# Side-chain replacements in an antibody Fv against an Enterococcus kinase

The target is a kinase from Enterococcus, possibly a single domain of it.

Target sequence: MEVILLMGLQASGKSTFYKRYFSDSHLRLNLDMLNTRYKEKQLLSTCLEISQSVVIDNTNPTKLDRQRYFQLAGRADVTFIGYYFQSKLAECLKRNQQRTGQAHLPEIALKATAAKLELPDFDEGFSQLYYVTQTADQGFDIKEWENEI

Starting Fv, with heavy and light chains each numbered sequentially: VH: DVQLQESGPSLVKPSQTLSLTCSVTGDSVSSGSWSWIRKFPGNRLEYMGYVNYRGNIYYNPSLKSRISITRDTSKNQYYLDLNSVTTEDTATYYCANRIGKYWGQGTLVTVSA VL: DIVLTQSPATLSVTPGNSVSLSCRASQSVGPLFHWYQQKSHESPRLLIKYIYSRASGIPSRFSGSGSGTDFTLSINSVETEDFGMYFCQQSSSPNWTFGGGTKLEIK

Predicted structure:
């Protein structure tokens, strides 16, 4: 089974990426929907028990924040794949201004998250890592994480 | 620019170890990710495994008990060892970078008594 | 293992016409899906990476599309240099797999 970690600032394209590529095969775990780390942990534990592949659709900004998933799901039969989304603060602030309801965030929250972003590393436990940028026409450009970013 | 060249025996006896070398020029083995792929008679391709720039290794699970991929950064080479070969291991063997942008020319290895 | 099923096995086309090659995965592979070309006595050549992205030096007549389990390679106005084998490949699961190939040949 796969555990996929999406990483990057809010409004960087993570939820759109999930819906486009994973929504028919991977259960989405998202703290904005679940509201608590307790619900997230219980659902992830259940998915691990039944071998249901998941996408962790959160900002996941620091190595410490990501460590919880490797500690909970670190098993020989689990593959960890990471997608780090280009997180240009100015672009994300523009996109956030056009969001409505629960998807909209205060500017201070985006700035705080941007300030603590840490690039992912294979030593965290990823078997595959990718860098993702949004393109025109709501597409995505994907590059392998080969220490060239 | 980047070039890969396979070398090794063209004939190996059953139960022996198949050993191949890939020589890399135009890039450092230590800075890239490098793979082995084979093509069987009948045009079936099989991904055998890779080593990434940090030295982390992936093996195809169907080969995991028999395969070894190693590298020597001082010679700018990486290697394939496949143990306990049978006639079913007869194939053209390619070295390539991980995503297959650069490929060697391929080397046919026949496993025959 | 994720099985990739390519169809048709052989496709005959007159140069100048357009074609589509199909690849179906036994389970979703997300964006980790690629196309290769292999001509006789040559090594494979990367055409399309990550479903849509042409590799460096690939003509714009080649394009990729699809999502989930269903993927298509399109060649607009086939040229004589395009004849050969085409393989799909997935890199989503730990056991990376190839399709069985489609032979593109002159009609």
């Amino acid at each position: 089974m796969e555990v996929i970690l999406l990483m990057g600032l809010q409004a960087s394209g993570k939820s759109t990426f999930y819906k486009r590529y994973f929504s028919d095969s991977h259960l989405r775990l998202n703290l904005d929907m679940l509201n608590t780390r307790y619900k997230e942990k219980q659902l992830l534990s259940t998915c691990l028990e039944i071998s249901q592949s998941v996408v962790i659709d959160n900002t996941n900004p620091t190595k410490l924040d990501r460590q919880r998933y490797f500690q909970l799901a670190g098993r020989a039969d689990v593959t960890f794949i990471g997608y780090y989304f280009q997180s240009k603060l100015a672009e994300c602030l523009k996109r956030n201004q056009q969001r409505t309801g629960q998807a909209h965030l205060p500017e201070i929250a985006l700035k705080a998250t941007a300030a603590k972003l840490e690039l992912p590393d294979f030593d965290e436990g990823f078997s595959q890592l990718y860098y993702v940028t949004q393109t025109a026409d709501q597409g995505f450009d994907i590059k392998e994480w080969e220490n060239e970013i | 620019d980047v070039q890969l060249q396979e070398s090794g025996p063209s004939l190996v006896k059953p139960s022996q170890t198949l050993s191949l070398t890939c020589s890399v020029t135009g890039d450092s083995v230590s800075s890239g990710s490098w793979s082995w792929i084979r093509k069987f008679p009948g045009n079936r391709l099989e991904y055998m495994g890779y080593v990434n720039y940090r030295g982390n290794i992936y093996y195809n699970p169907s080969l995991k008990s028999r395969i070894s991929i190693t590298r020597d950064t001082s010679k700018n080479q990486y290697y394939l060892d496949l143990n306990s070969v049978t006639t079913e291991d007869t194939a053209t063997y390619y070295c390539a970078n991980r995503i297959g942008k650069y490929w060697g020319q391929g080397t046919l290895v026949t496993v025959s008594a | 293992d994720i099985v990739l099923t390519q169809s048709p096995a052989t496709l005959s086309v007159t140069p100048g016409n357009s074609v589509s090659l199909s690849c179906r995965a036994s389970q979703s592979v997300g964006p980790l899906f690629h196309w290769y070309q292999q001509k006789s006595h040559e090594s494979p050549r990367l055409l399309i990476k990550y479903i849509y992205s042409r590799a460096s030096g690939i003509p714009s007549r080649f394009s990729g599309s699809g999502s989930g389990t269903d993927f298509t390679l399109s060649i607009n106005s086939v040229e004589t240099e395009d004849f050969g084998m085409y393989f799909c490949q997935q890199s989503s699961s730990p056991n990376w797999t190839f399709g069985g190939g489609t032979k593109l040949e002159i009609k």

All structures and binding outcomes here are computed predictions, not laboratory measurements.

## Round 1: light S92I

Light Ser92, in CDR-L3, hydrogen-bonds to target Glu2. Replacing it with isoleucine greatly reduces predicted binding relative to the parent, the best design so far and at this point the starting Fv. The model cannot place the variant reliably. Isoleucine has no hydroxyl, so it probably leaves the carboxylate facing a hydrocarbon instead of a hydrogen-bond donor.

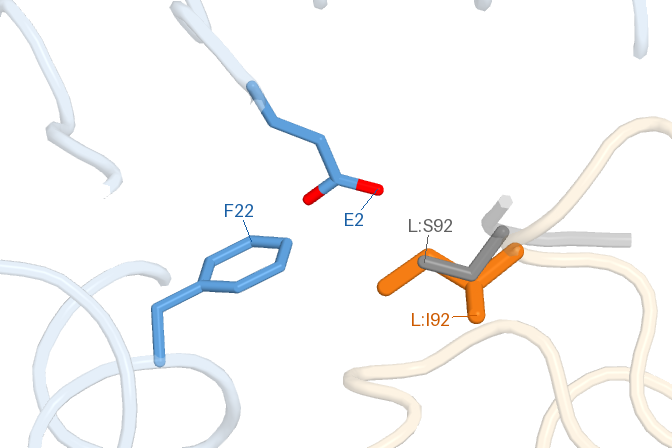
Light S92I near target Glu2 and Phe22, with the old side chain gray, the new one orange and target residues blue. Dashes in these pictures mark polar contacts in a single prediction; some don't hold up in repeat predictions, and the text doesn't count them.

## Round 2: heavy Y53W

Heavy Tyr53, in CDR-H2, rests against target Phe122, Glu146 and Asn147. With tryptophan here, the Fv is far less likely to bind, by the model, and has no dependable bound arrangement. The site may fit tyrosine too closely to accept a different shape.

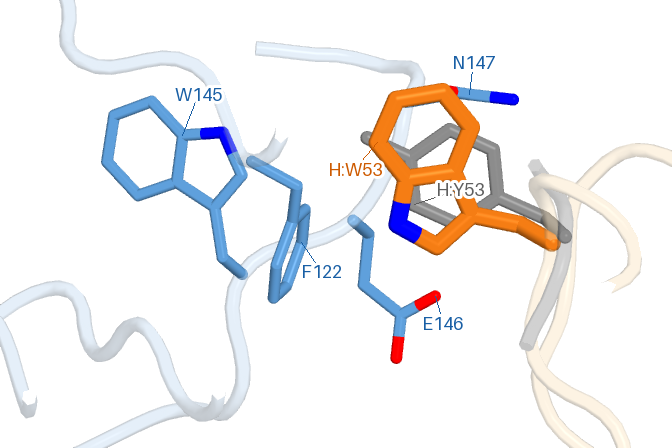
Heavy Y53W with target Phe122, Trp145, Glu146 and Asn147.

## Round 3: heavy G32K

Heavy Gly32, in CDR-H1, makes no lasting contact with the target. Lysine in its place improves predicted binding, and this variant becomes the parent. The new side chain lies along target Glu146 and forms a salt bridge with Glu148. Its length and positive charge seem well suited to this acidic stretch.

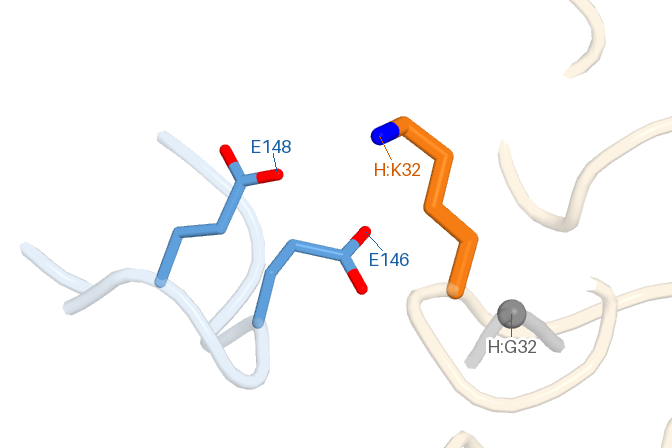
Heavy G32K with target Glu146 and Glu148.

## Round 4: light L32H + S91D

Light Leu32 lies against target Tyr130, and the backbone of light Ser91 hydrogen-bonds to target Gln128. Together, the two replacements make the Fv less likely to bind, by the model, so the parent stays.

His32 keeps the Tyr130 contact and adds a hydrogen bond to target Tyr83. Asp91, however, sits near the likewise negative target Glu144, and light Ser92 loses its bond to Glu2. Repulsion is a plausible cause, though this round cannot separate the two replacements.

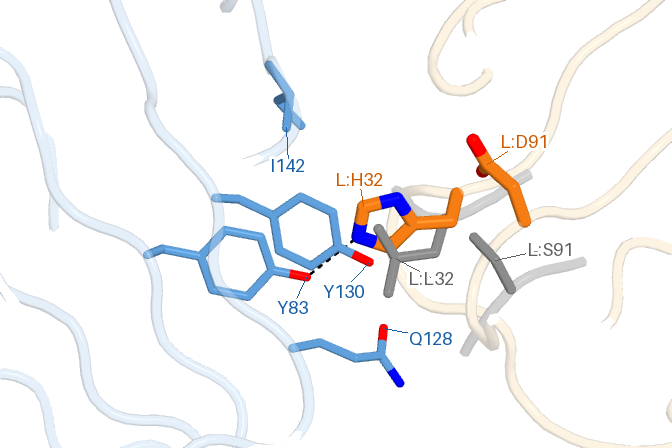
Light L32H + S91D with target Tyr83, Gln128, Tyr130 and Ile142.

## Round 5: heavy Y53L + light Y50F

In the parent, heavy Tyr53 touches target Phe122, Trp145, Glu146 and Asn147, while light Tyr50, in CDR-L2, meets target Tyr130 and Ile142. Predicted binding falls sharply with this pair, which is discarded. The variant's placement is too uncertain to assign contacts. Leucine gives up an aromatic ring and both replacements give up a hydroxyl, so either could be responsible.

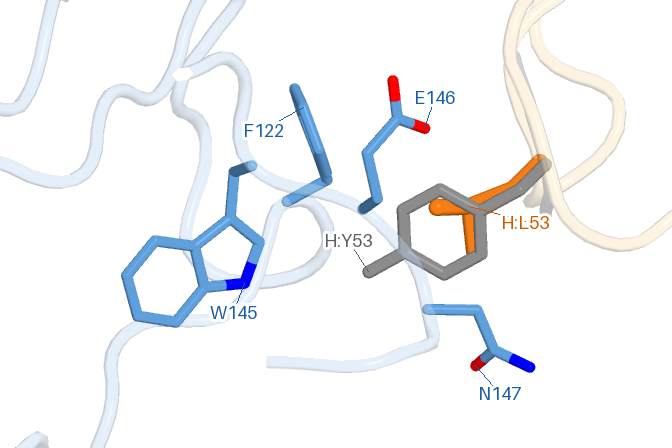
Heavy Y53L, laid onto the parent's pose, with target Phe122, Trp145, Glu146 and Asn147.

## Round 6: light Y50R

Here light Tyr50 alone is replaced, putting arginine where the ring meets target Tyr130 and Ile142. The model finds this variant much less likely to bind and settles on no reliable complex. A flexible, charged chain is probably a poor substitute for a flat ring against these largely nonpolar neighbors.

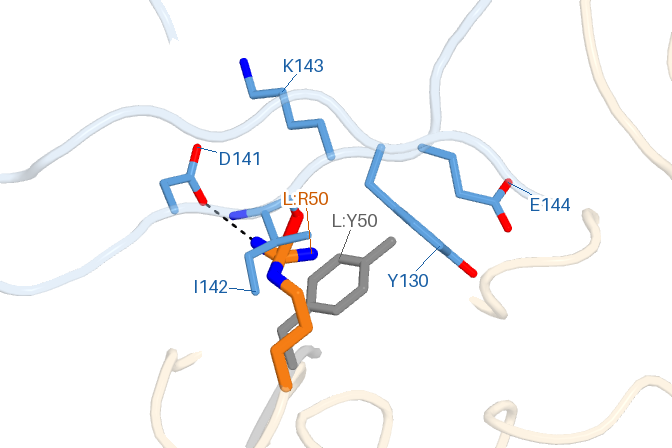
Light Y50R with target Tyr130, Asp141, Ile142, Lys143 and Glu144.

## Round 7: heavy R54K + light V29L

Heavy Arg54 forms salt bridges with target Asp121 and Asp123, whereas light Val29 has no consistent target contact. Predicted binding improves, and both replacements are carried forward.

Lys54 keeps both salt bridges and also leans on target Phe122. Leu29 just grazes target Tyr21, and heavy Arg98 gains a hydrogen bond to target Gln128. These small adjustments may add up to a better fit, but neither replacement can be credited alone.

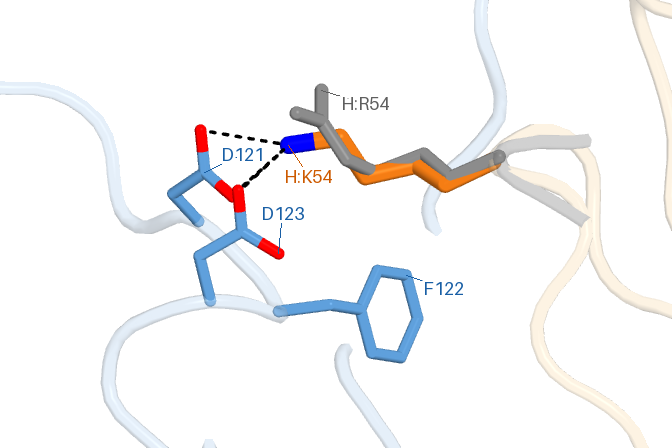
Heavy R54K with target Asp121, Phe122 and Asp123.

## Round 8: heavy K32G

Heavy Lys32, which only brushes target Glu146 in the current parent, returns to glycine. Predicted binding is reduced, so lysine stays. Gly32 makes no stable contact, heavy Tyr53 loses touch with target Trp145, and heavy Arg98 loses its bond to Gln128. The lysine may help seat nearby loops even when its own contact is faint.

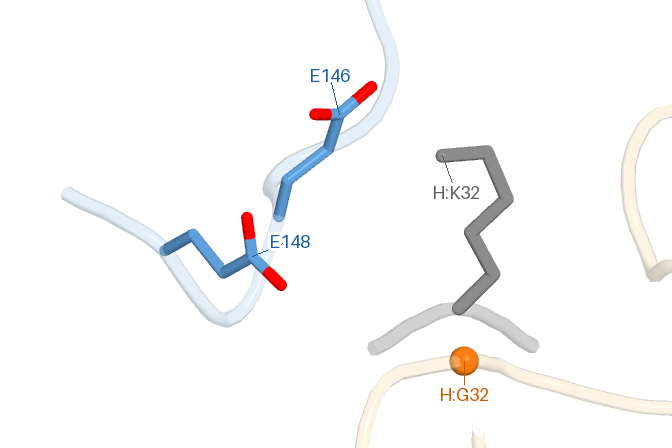
Heavy K32G with target Glu146 and Glu148.

## Round 9: light P31V

Light Pro31, in CDR-L1, nestles among target Tyr21, Phe22, Tyr83 and Ile142. Valine leaves the Fv less likely to bind, by the model, and is not kept.

It touches the same four residues. Elsewhere, light Ser28 gains contact with target Ser25 and light Ile51 loses contact with Tyr21. The contacts give no clear explanation, but proline's rigid ring may hold the loop in a better shape.

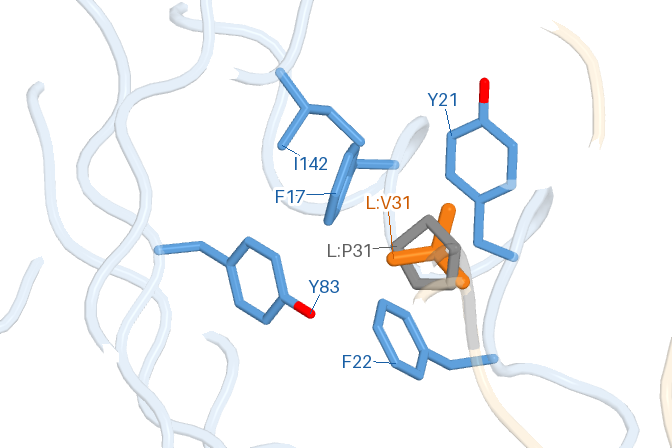
Light P31V with target Phe17, Tyr21, Phe22, Tyr83 and Ile142.

## Round 10: heavy K32G + light P94N

Glycine again replaces heavy Lys32 at the edge of target Glu146, while asparagine replaces light Pro94, which rests on target Thr79. Predicted binding is about the same, and the parent is retained.

Gly32 remains out of contact, and Asn94 scarcely reaches Thr79. Since K32G alone reduces predicted binding, Asn94 may compensate, but the contacts do not show how.

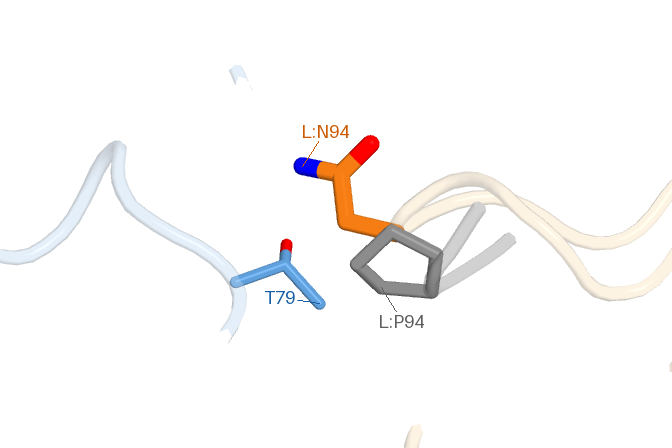
Light P94N with target Thr79.

## Round 11: heavy N52F

Heavy Asn52 makes only glancing contact with target Phe122. Phenylalanine here reduces predicted binding, and the parent stands. Yet the new ring does press against Phe122, and light Leu32 gains contact with target Ile81. The added contacts do not explain the loss; perhaps the loop needs a smaller or more polar residue.

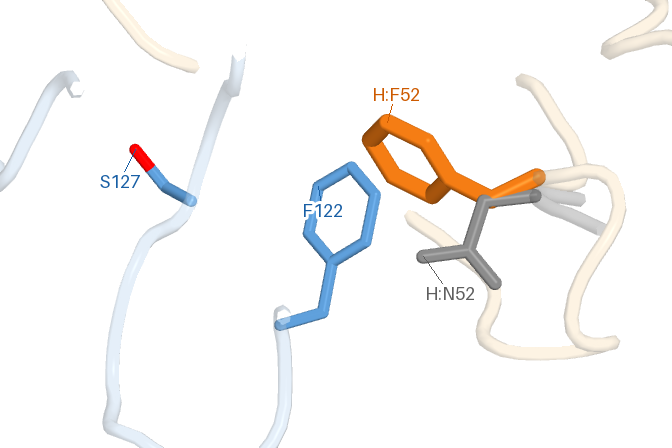
Heavy N52F with target Phe122 and Ser127.

## Round 12: heavy S33N

Heavy Ser33, in CDR-H1, hardly reaches target Glu144. The asparagine variant is more likely to bind, by the model, and becomes the parent.

Asn33 lies against Glu144 and hydrogen-bonds both to it and to the backbone of target Trp145. The backbone of heavy Ser30 also gains a bond to target Asn147. The longer amide side chain apparently spans a gap that serine cannot.

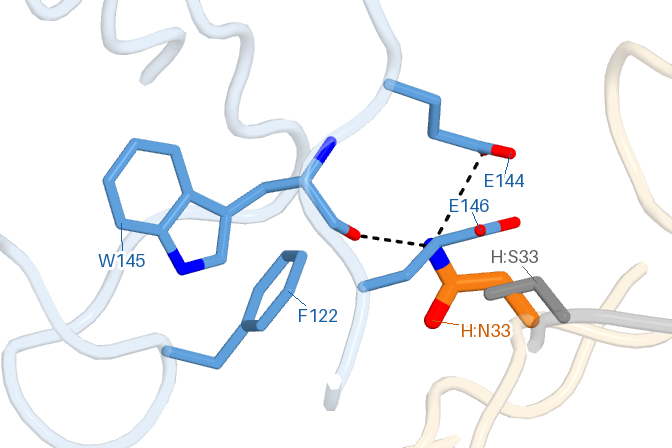
Heavy S33N with target Phe122, Glu144, Trp145 and Glu146.

## Round 13: light L32H

Histidine now replaces light Leu32, the neighbor of target Tyr130, on its own. Predicted binding is essentially unchanged, and leucine stays.

His32 touches target Tyr83 and Tyr130 and hydrogen-bonds to Tyr83. Meanwhile heavy Lys32 loses a salt bridge to Glu146 and heavy Asn33 loses its contacts with Glu144, so gains and losses may cancel. This points to Asp91 as the problem in round 4, although the parent then was different.

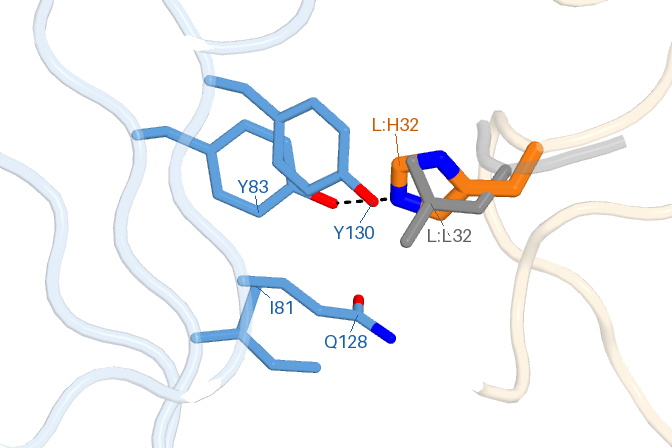
Light L32H with target Ile81, Tyr83, Gln128 and Tyr130.

## Round 14: heavy S30K

Heavy Ser30 hydrogen-bonds to target Asn147 through its backbone. Lysine makes no real difference to predicted binding and is not adopted. The bond persists, as expected for a main-chain contact, and the added charge finds no target partner.

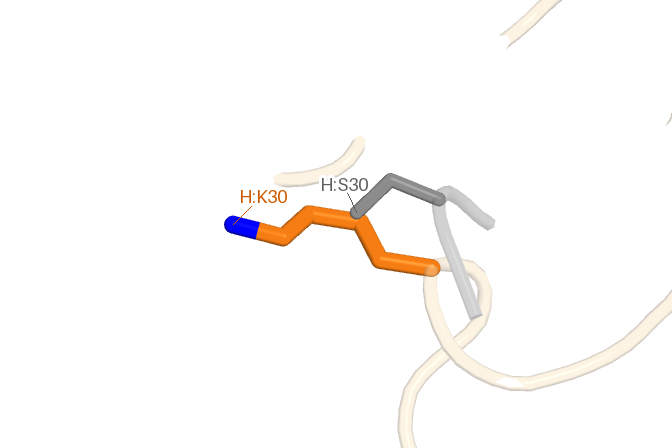
Close-up of heavy S30K, with no target residue near enough to be drawn.

## Round 15: heavy S30K + light S91A

Heavy Ser30 and light Ser91 both use their backbones, bonding to target Asn147 and Gln128 respectively. By the model, the double variant is about as likely to bind as the parent, which is kept.

Both bonds survive. Heavy Lys54 gains contact with target Phe122 and light Trp96 with Gln128, while light Ser92 loses its bond to Glu2. The Ser91 hydroxyl thus appears dispensable. Losing the Glu2 bond is also tolerated here, so isoleucine's bulk may have contributed in round 1.

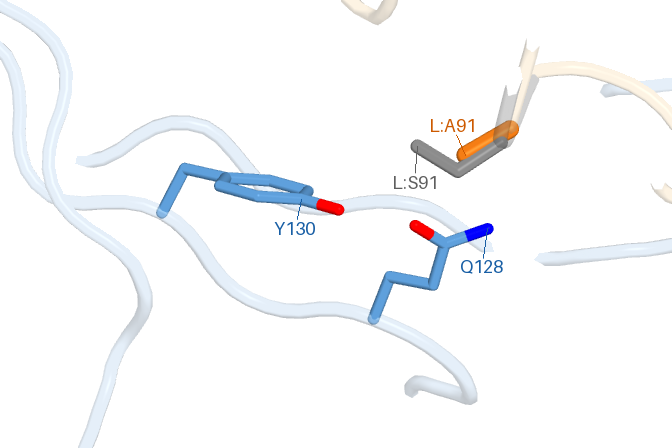
Light S91A with target Gln128 and Tyr130.

## The final design: heavy G32K + S33N + R54K + light V29L

The best design is the parent from round 12. By the model, it is far more likely to bind than the starting Fv, and its interface is predicted with confidence.

Final sequence: VH: DVQLQESGPSLVKPSQTLSLTCSVTGDSVSSKNWSWIRKFPGNRLEYMGYVNYKGNIYYNPSLKSRISITRDTSKNQYYLDLNSVTTEDTATYYCANRIGKYWGQGTLVTVSA VL: DIVLTQSPATLSVTPGNSVSLSCRASQSLGPLFHWYQQKSHESPRLLIKYIYSRASGIPSRFSGSGSGTDFTLSINSVETEDFGMYFCQQSSSPNWTFGGGTKLEIK

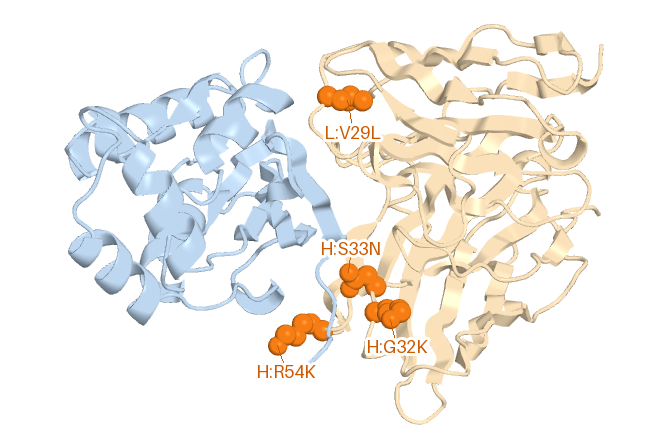
The whole final complex, with the target pale blue, the Fv pale orange and side chains that differ from the start as orange spheres.

## What this target wants from a binder

Toward the target's acidic residues, the predictions favor positive charges and hydrogen-bond donors. Heavy Lys32 pairs with Glu146, heavy Asn33 and Arg98 with Glu144, heavy Lys54 with Asp121 and Asp123, and light Ser92 with Glu2. Charge seems to help only within reach of a partner, as lysine at heavy position 30 adds nothing.

On the target's aromatic and nonpolar surfaces, they favor the original rings: heavy Tyr53 against Phe122 and Trp145, light Tyr50 against Tyr130 and Ile142, and light Pro31 among Tyr21, Phe22, Tyr83 and Ile142. Light position 32 accepts leucine or histidine. Heavy position 30 and light position 91 bond through their backbones and allow some variation.

The predictions disfavor tryptophan at heavy 53, phenylalanine at heavy 52, arginine at light 50, valine at light 31, isoleucine at light 92 and, probably, a negative charge at light 91 near target Glu144. They favor well-matched polar partners around a preserved set of rings, rather than added contact for its own sake.